Designing a minibinder against a Pantoea DUF2541 family protein

The target is a DUF2541 family protein from Pantoea.

Target sequence: MLKKIILITSLIGLSAPAFAATQCGPFNLRTDKSGWFSVNGERAKTQKITFSKEKGDYANATVKLLVKNSKAPGMVDMELTNLEGKGLLRAQIVRTSQSQIRIRGLYDCEPAK

Starting binder: SSSSLLSALKEIIAMTEGADEDQAIKIFRRELKKRLKKFPENEIEELATAFDYYLQFKGITIEQ

In silico complex, binder last:
Amino acid sequence: MLKKIILITSLIGLSAPAFAATQCGPFNLRTDKSGWFSVNGERAKTQKITFSKEKGDYANATVKLLVKNSKAPGMVDMELTNLEGKGLLRAQIVRTSQSQIRIRGLYDCEPAK
Amino acid sequence: SSSSLLSALKEIIAMTEGADEDQAIKIFRRELKKRLKKFPENEIEELATAFDYYLQFKGITIEQ
């Protein structure tokens, strides 16, 4: 009885490896239990993750996101590049015309609490 | 007109150097008011939106 309860608790307590919450300038990046990204509480509309080493190694990965801007109109196109756990985020506003002013940001990333 | 709009945004951003967010917004509103007749309404709206992105993005590059 006790052995089976402990085993069930251990299995329930297991979590998949996850991307640690990360702050890149004004952008907080985190994942849900399924590994889907949110940026400042907005769930990404699309994501593409490429691992440069082993699959699931987020310390060596490129994450491309399209996400609704949380504080102003429009969409934000993002590329997070992690190399040996050091992250760099490139972010830009998706333009709807060629004449629209280009807005880009480049941020070093650090662990978030 | 796009080039002129970008120049206006860069001028206003330069005036906000060292200002906190509240002061930067006051500077922007003041400077936008001076320029209401220079630009059509859609360009004024683009300028205001771009400034909101500037405040959000911090350390941004602004280009054509």

All structures and effects on binding described here come from computation, not from experiment.

The first candidate makes the replacement Phe57Met in a loop of the binder. The starting design cannot be placed reliably on the target, so Phe57 has no contacts to describe. Predicted affinity is lower, and the starting design remains the baseline, the best design so far. The methionine version also lacks a dependable placement, leaving no structural explanation.

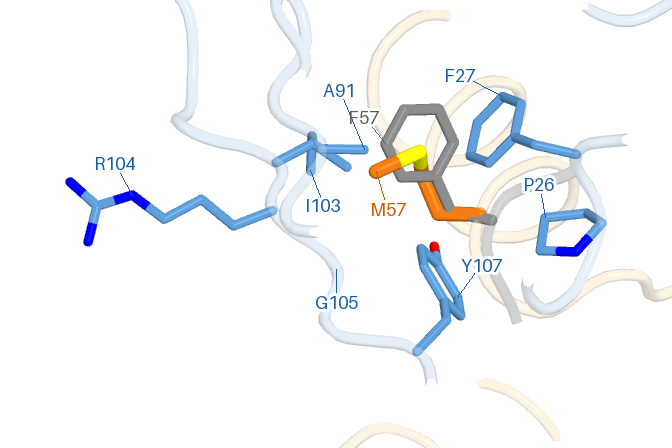
Phe57Met, with the old side chain in gray, the new one in orange and target residues, including Pro26, Phe27 and Tyr107, in blue. In every panel, a dashed line is a polar contact in that particular model; the text counts only contacts that most of the models share.

Next comes Ile60Trp, at another binder loop position whose partners are undefined. This candidate is expected to be a weaker binder and is set aside. The much larger side chain does not settle the binder into a clear position, so contacts cannot account for the decline.

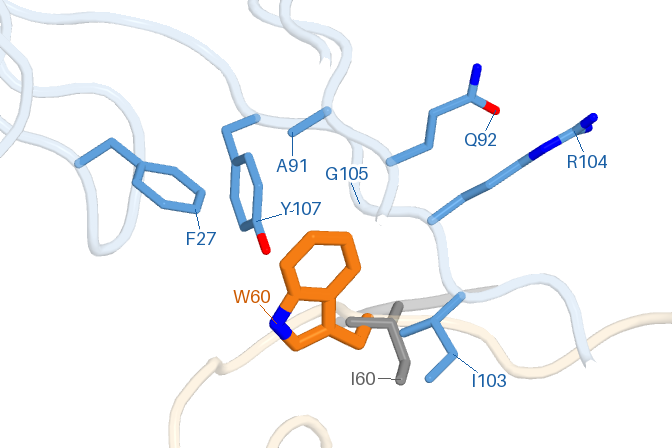
Ile60Trp, shown with target residues including Phe27, Ile103, Arg104 and Tyr107.

Ile62Phe changes a residue in the binder's strand, again with no known contacts beforehand. It is predicted to improve binding greatly and becomes the baseline. The complex now has a well-defined arrangement, with Phe62 lying against the target's Ile101 and Ile103. Side chains two positions apart on an extended chain point the same way, so these isoleucines offer a shared hydrophobic surface. The broad aromatic ring probably covers it better than isoleucine can.

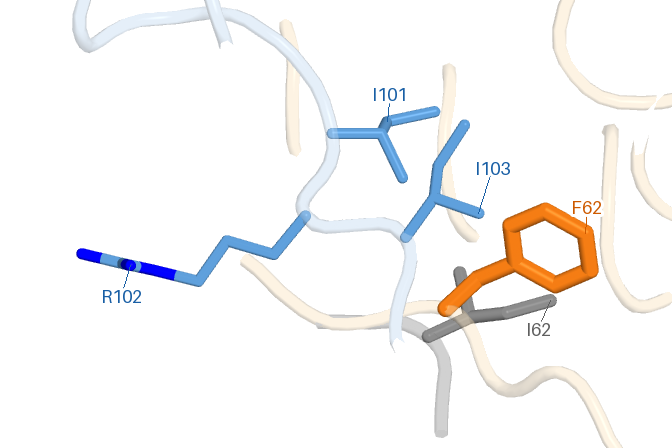
Ile62Phe beside the target's Ile101, Arg102 and Ile103.

In this baseline, binder Ile60 rests against the target's Ile103 and Arg104, and the next candidate is Ile60His. Predicted affinity is lower, so isoleucine stays. The histidine instead meets target Gly105 and Tyr107 and hydrogen bonds to the backbone of Leu106. Elsewhere, binder Leu9 reaches target Ile101, and binder Phe57 trades target Pro26 for Ala91 and Gln92. Binder Tyr53 loses its packing with target Asn69, and binder Lys58 its backbone hydrogen bond to target Tyr107. A polar ring at this position seems to shift the interface into a less favorable fit.

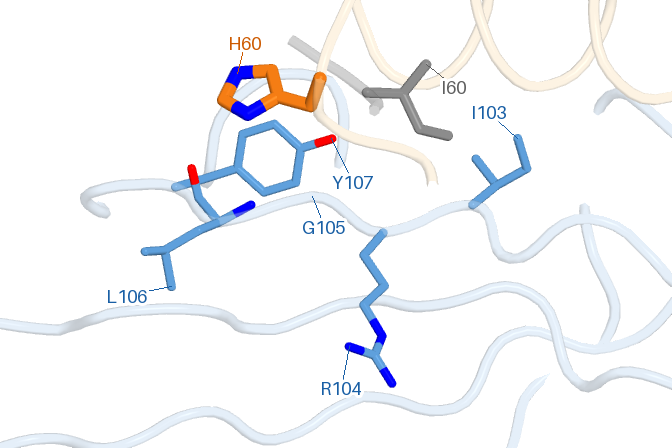
Ile60His with the target stretch from Ile103 to Tyr107.

Thr61Ser removes a methyl group from the binder's strand. Thr61 pairs backbone to backbone with target Arg104, and its side chain also hydrogen bonds to that residue's backbone. Predicted affinity is essentially unchanged, and the baseline keeps threonine. Serine preserves the backbone pairing but not the side-chain bond, which suggests that the latter contributes little.

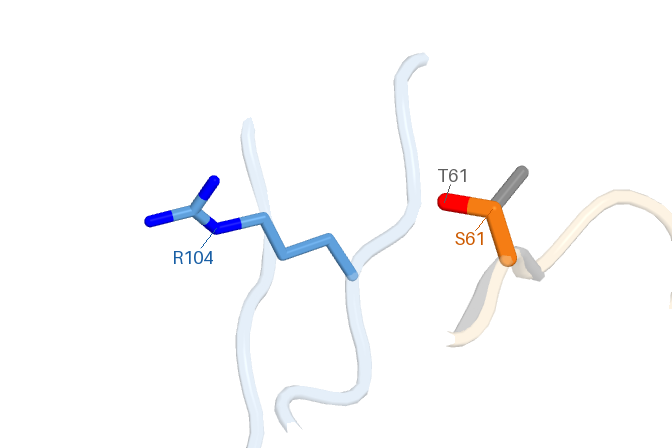
Thr61Ser next to the target's Arg104.

Further along the strand, binder Glu63 pairs with the backbone of target Arg102 and forms a salt bridge with target Arg104. The candidate carrying Glu63Ser is expected to be a stronger binder, and it becomes the baseline. The backbone pairing survives, while the salt bridge is gone. One possible reason is that the ion pair does not repay the cost of immobilizing long charged side chains and stripping away some of their water.

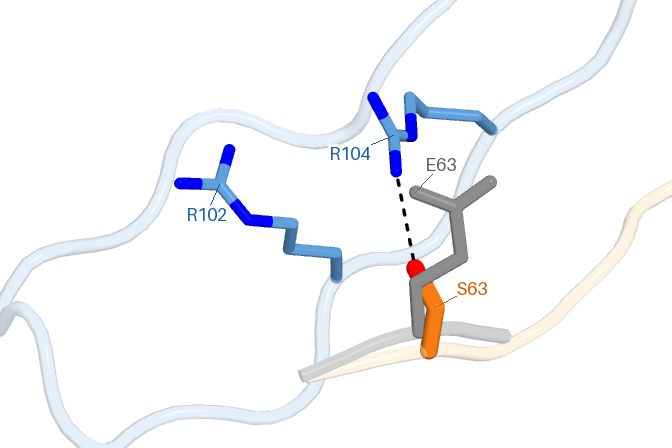
Glu63Ser with the target's Arg102 and Arg104.

Phe57Met is now tried on a baseline in which the binder's Phe57 nestles against target Pro26, Phe27 and Asn69. The replacement is predicted to impair binding severely and is dropped. With methionine, the binder no longer has a trustworthy position on the target. Both residues are hydrophobic, so this site probably needs the flat, rigid shape of the ring as well as its nonpolar character.

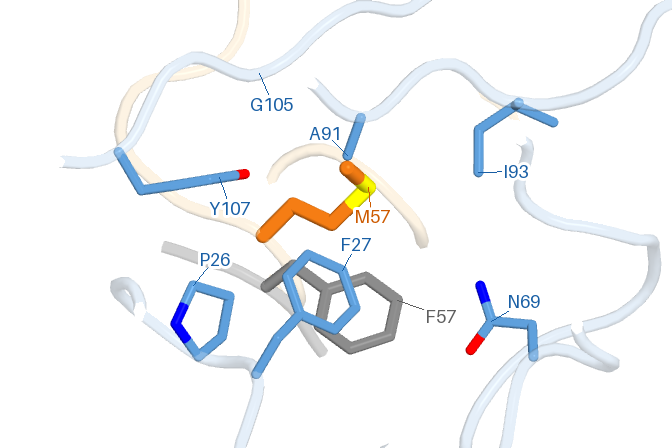
Phe57Met among target residues including Pro26, Phe27 and Asn69.

The next candidate combines Leu6Pro, in the binder's first helix, with Lys58Ser in a loop. Leu6 touches target Ile101, and the backbone of Lys58 hydrogen bonds to target Tyr107. Predicted affinity is much lower, and neither replacement is kept. Both contacts persist, so they do not explain the loss. Proline lacks the backbone NH used in helical hydrogen bonding and is a plausible cause, but its effect cannot be separated from that of the serine.

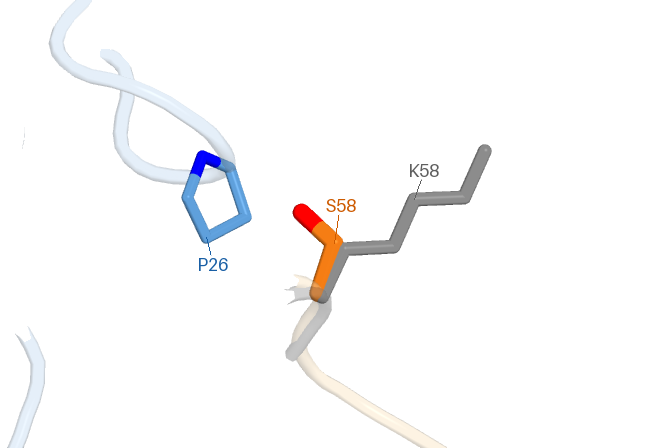
Lys58Ser, shown with the target's Pro26.

Ser2Gln lengthens a residue near the start of the binder's first helix, where serine only grazes target Ser99. The result is expected to be a weaker binder, and the baseline stands. Glutamine lies against Ser99 and hydrogen bonds to the target backbone at Ser99 and Gln100. These additions do not explain the decline, and they show that a design can gain contacts without gaining predicted affinity.

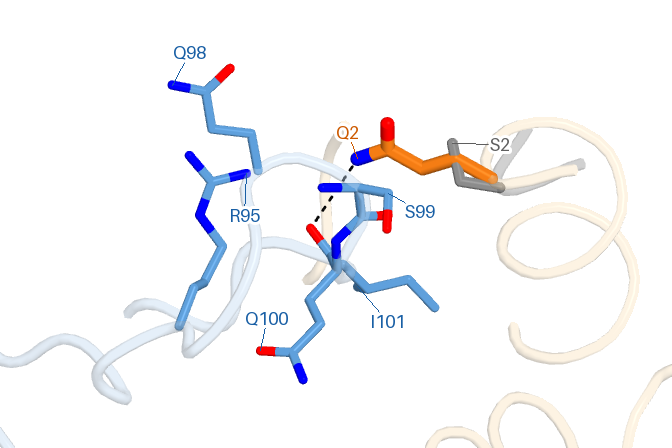
Ser2Gln near target residues including Ser99, Gln100 and Ile101.

Leu6Ile exchanges a binder leucine that touches target Ile101 for its isomer. This is predicted to impair binding, so leucine is retained. Ile6 still meets Ile101, and binder Glu46 now does too. However, binder Phe57 loses contact with target Asn69, and binder Thr61 loses its side-chain bond to the backbone of target Arg104. Isoleucine branches close to the backbone and suits helices less well than leucine, which may alter how the binder sits.

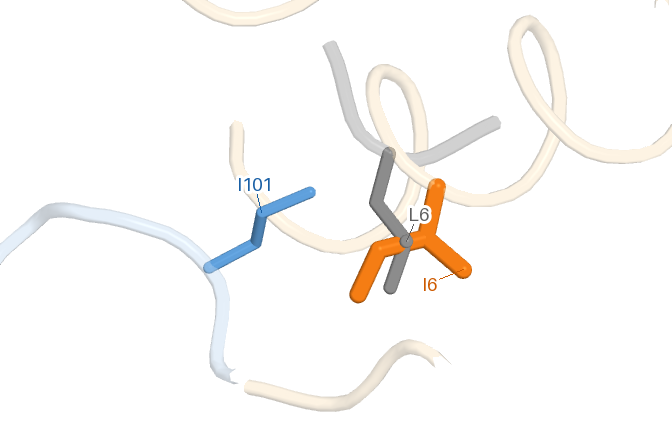
Leu6Ile beside the target's Ile101.

Ser2Pro and Ser63Glu are then made together. Binder Ser2 makes only glancing contact with target Ser99, and binder Ser63 pairs with the backbone of target Arg102. Predicted affinity is lower, and both serines stay. Proline remains at the fringe of Ser99, while glutamate keeps the pairing and restores the salt bridge to target Arg104. The result agrees with the earlier preference for serine at position 63, although the proline's share is unknown.

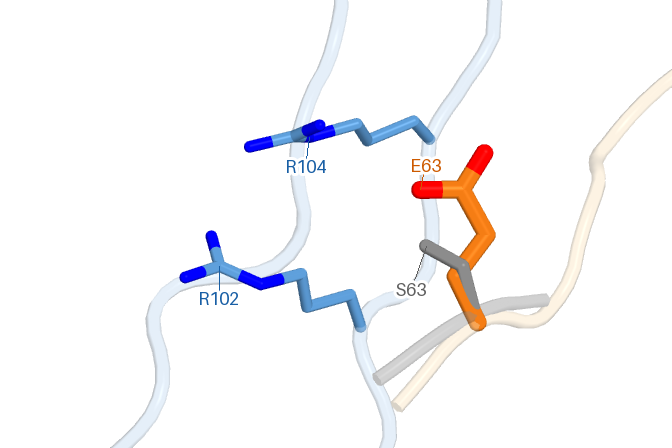
Ser63Glu with the target's Arg102 and Arg104.

Phe57Ala removes the binder ring that lies against target Pro26, Phe27 and Asn69. This candidate is expected to be a far weaker binder and is discarded. The arrangement of the complex becomes uncertain, as it does with methionine. A lone methyl group presumably cannot fill the space left by the ring, which supports the idea that Phe57 is an anchor.

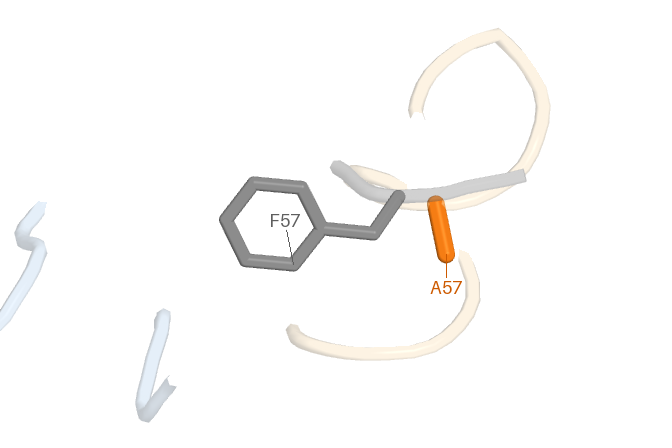
Phe57Ala, with the old binder overlaid on the new pose and no target residue near enough to be drawn.

Ile60Val and Gln64Leu together change the loop residues flanking the binder's strand. Ile60 contacts target Ile103 and Arg104, and the backbone of Gln64 hydrogen bonds to target Arg102. Predicted affinity is higher, and both replacements enter the baseline. The new residues keep the same contacts, while binder Thr61 gives up its apparently dispensable side-chain bond to Arg104. Valine may fit more comfortably beside the paired strands, or leucine may suit the end of the chain, but neither can be credited alone.

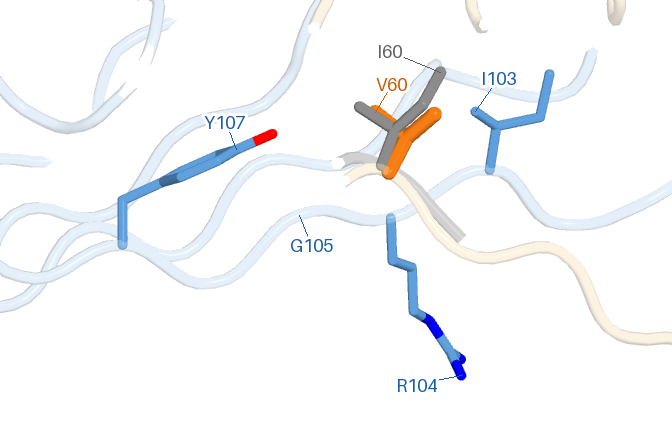
Ile60Val with the target's Ile103, Arg104, Gly105 and Tyr107.

Thr49Leu and Asp52Lys are combined in the binder's third helix, where neither original residue touches the target consistently. The pair is predicted to impair binding sharply, and the baseline holds. The binder can no longer be positioned reliably, so contacts offer no explanation. The added bulk, the reversed charge or both may disturb the helix or its approach to the target.

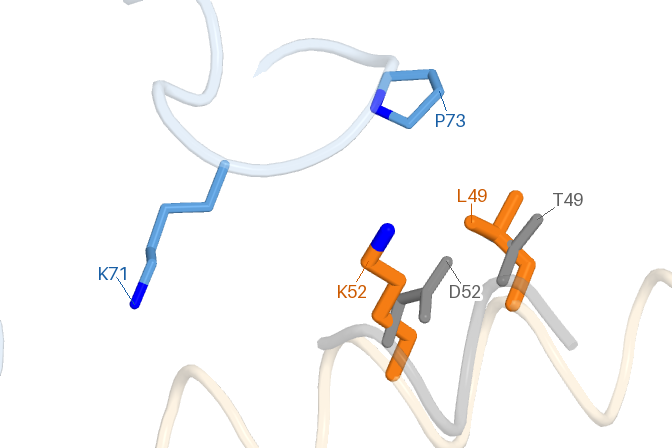
Asp52Lys and Thr49Leu, shown with the target's Lys71 and Pro73.

Leu5Val and Thr16Val both fall in the binder's first helix. Leu5 leans on target Ile101, while Thr16 has no regular partner on the target. Predicted affinity is about level, and neither replacement is adopted. Val5 still reaches Ile101, and Val16 remains without a partner. Binder Ser2 loses a hydrogen bond that it makes in this baseline to the backbone of target Ser99, and binder Leu6 no longer meets Ile101. This part of the interface appears to tolerate some loosening.

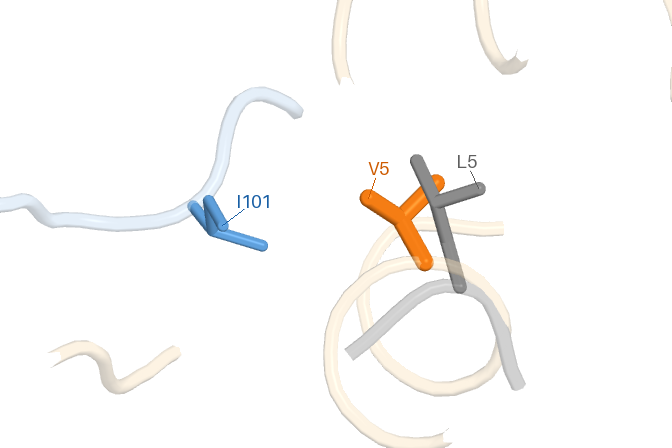
Leu5Val beside the target's Ile101.

Ser2Gln is tried again, now with binder Ser2 hydrogen bonded to the backbone of target Ser99. The candidate is expected to bind about as well as the baseline, which keeps its serine. Glutamine preserves the bond and adds packing against Ser99. Once more the extra contact brings no predicted benefit, and the difference from the earlier outcome suggests that a replacement's effect depends on the rest of the design.

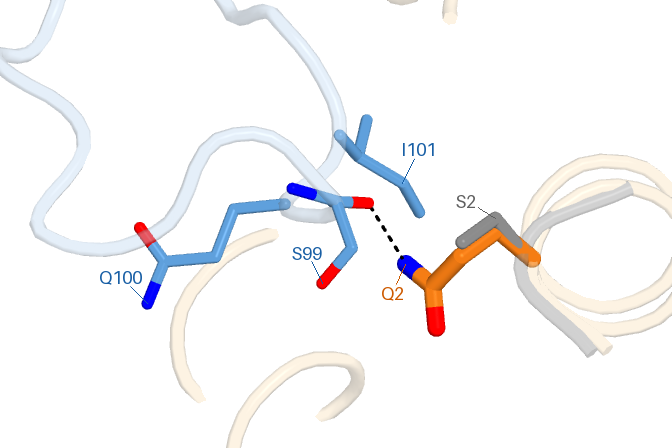
Ser2Gln with the target's Ser99, Gln100 and Ile101.

Asp52Lys is then made alone, reversing the charge of a binder helix residue with no persistent target contact. Predicted affinity is much lower, so aspartate stays. The complex again loses its clear arrangement, showing that this replacement is damaging even without Thr49Leu. Lysine may be repelled by the nearby target Lys71, or the aspartate may help stabilize the binder itself, but the contacts do not decide between these ideas.

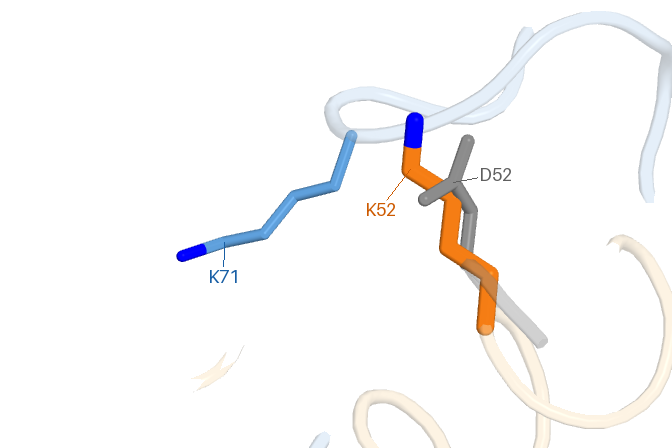
Asp52Lys near the target's Lys71.

The best design overall carries Ile60Val, Ile62Phe, Glu63Ser and Gln64Leu. Its predicted affinity is far higher than that of the starting design, and its modelled interface is well defined.

Final binder: SSSSLLSALKEIIAMTEGADEDQAIKIFRRELKKRLKKFPENEIEELATAFDYYLQFKGVTFSL

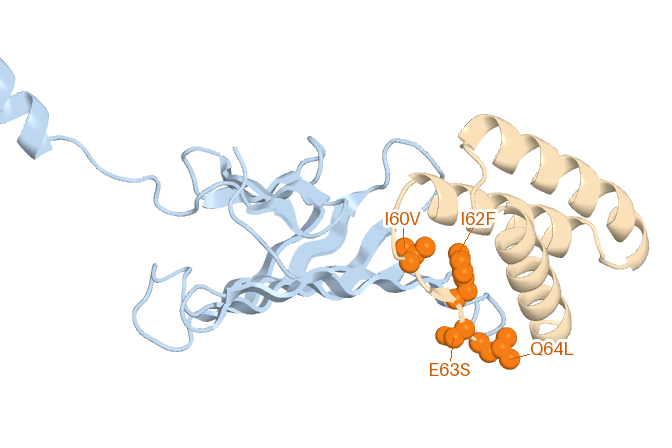
The whole final complex, with the target in pale blue, the binder in pale orange and the side chains that differ from the start as orange spheres.

The predictions favor a binder that pairs a short strand with the target, joining the backbones of binder positions 61 and 63 to those of target Arg104 and Arg102. Small polar side chains suit these positions: threonine or serine at 61, and serine at 63. Two binder phenylalanines appear to anchor the interface, Phe62 on target Ile101 and Ile103, and Phe57 on target Pro26, Phe27 and Asn69. Binder position 60 prefers a compact aliphatic residue, with valine doing best in combination with Leu64.

Around this core, binder Leu5 and Leu6 cover target Ile101, and binder Glu46 hydrogen bonds to its backbone. Binder Tyr53 lies against target Asn69, Ile93 and Ile103, and both it and binder Gln56 hydrogen bond to Asn69, although no candidate tests positions 46, 53 or 56. The backbone of binder Lys58 bonds to target Tyr107.

In the binder, the predictions argue against removing the ring at 57, placing a ring at 60, restoring glutamate at 63 for its salt bridge, or putting residues less suited to a helix at 6. They give no reward for extra contacts at position 2, and they strongly favor aspartate over lysine at 52, even though that aspartate has no lasting contact with the target.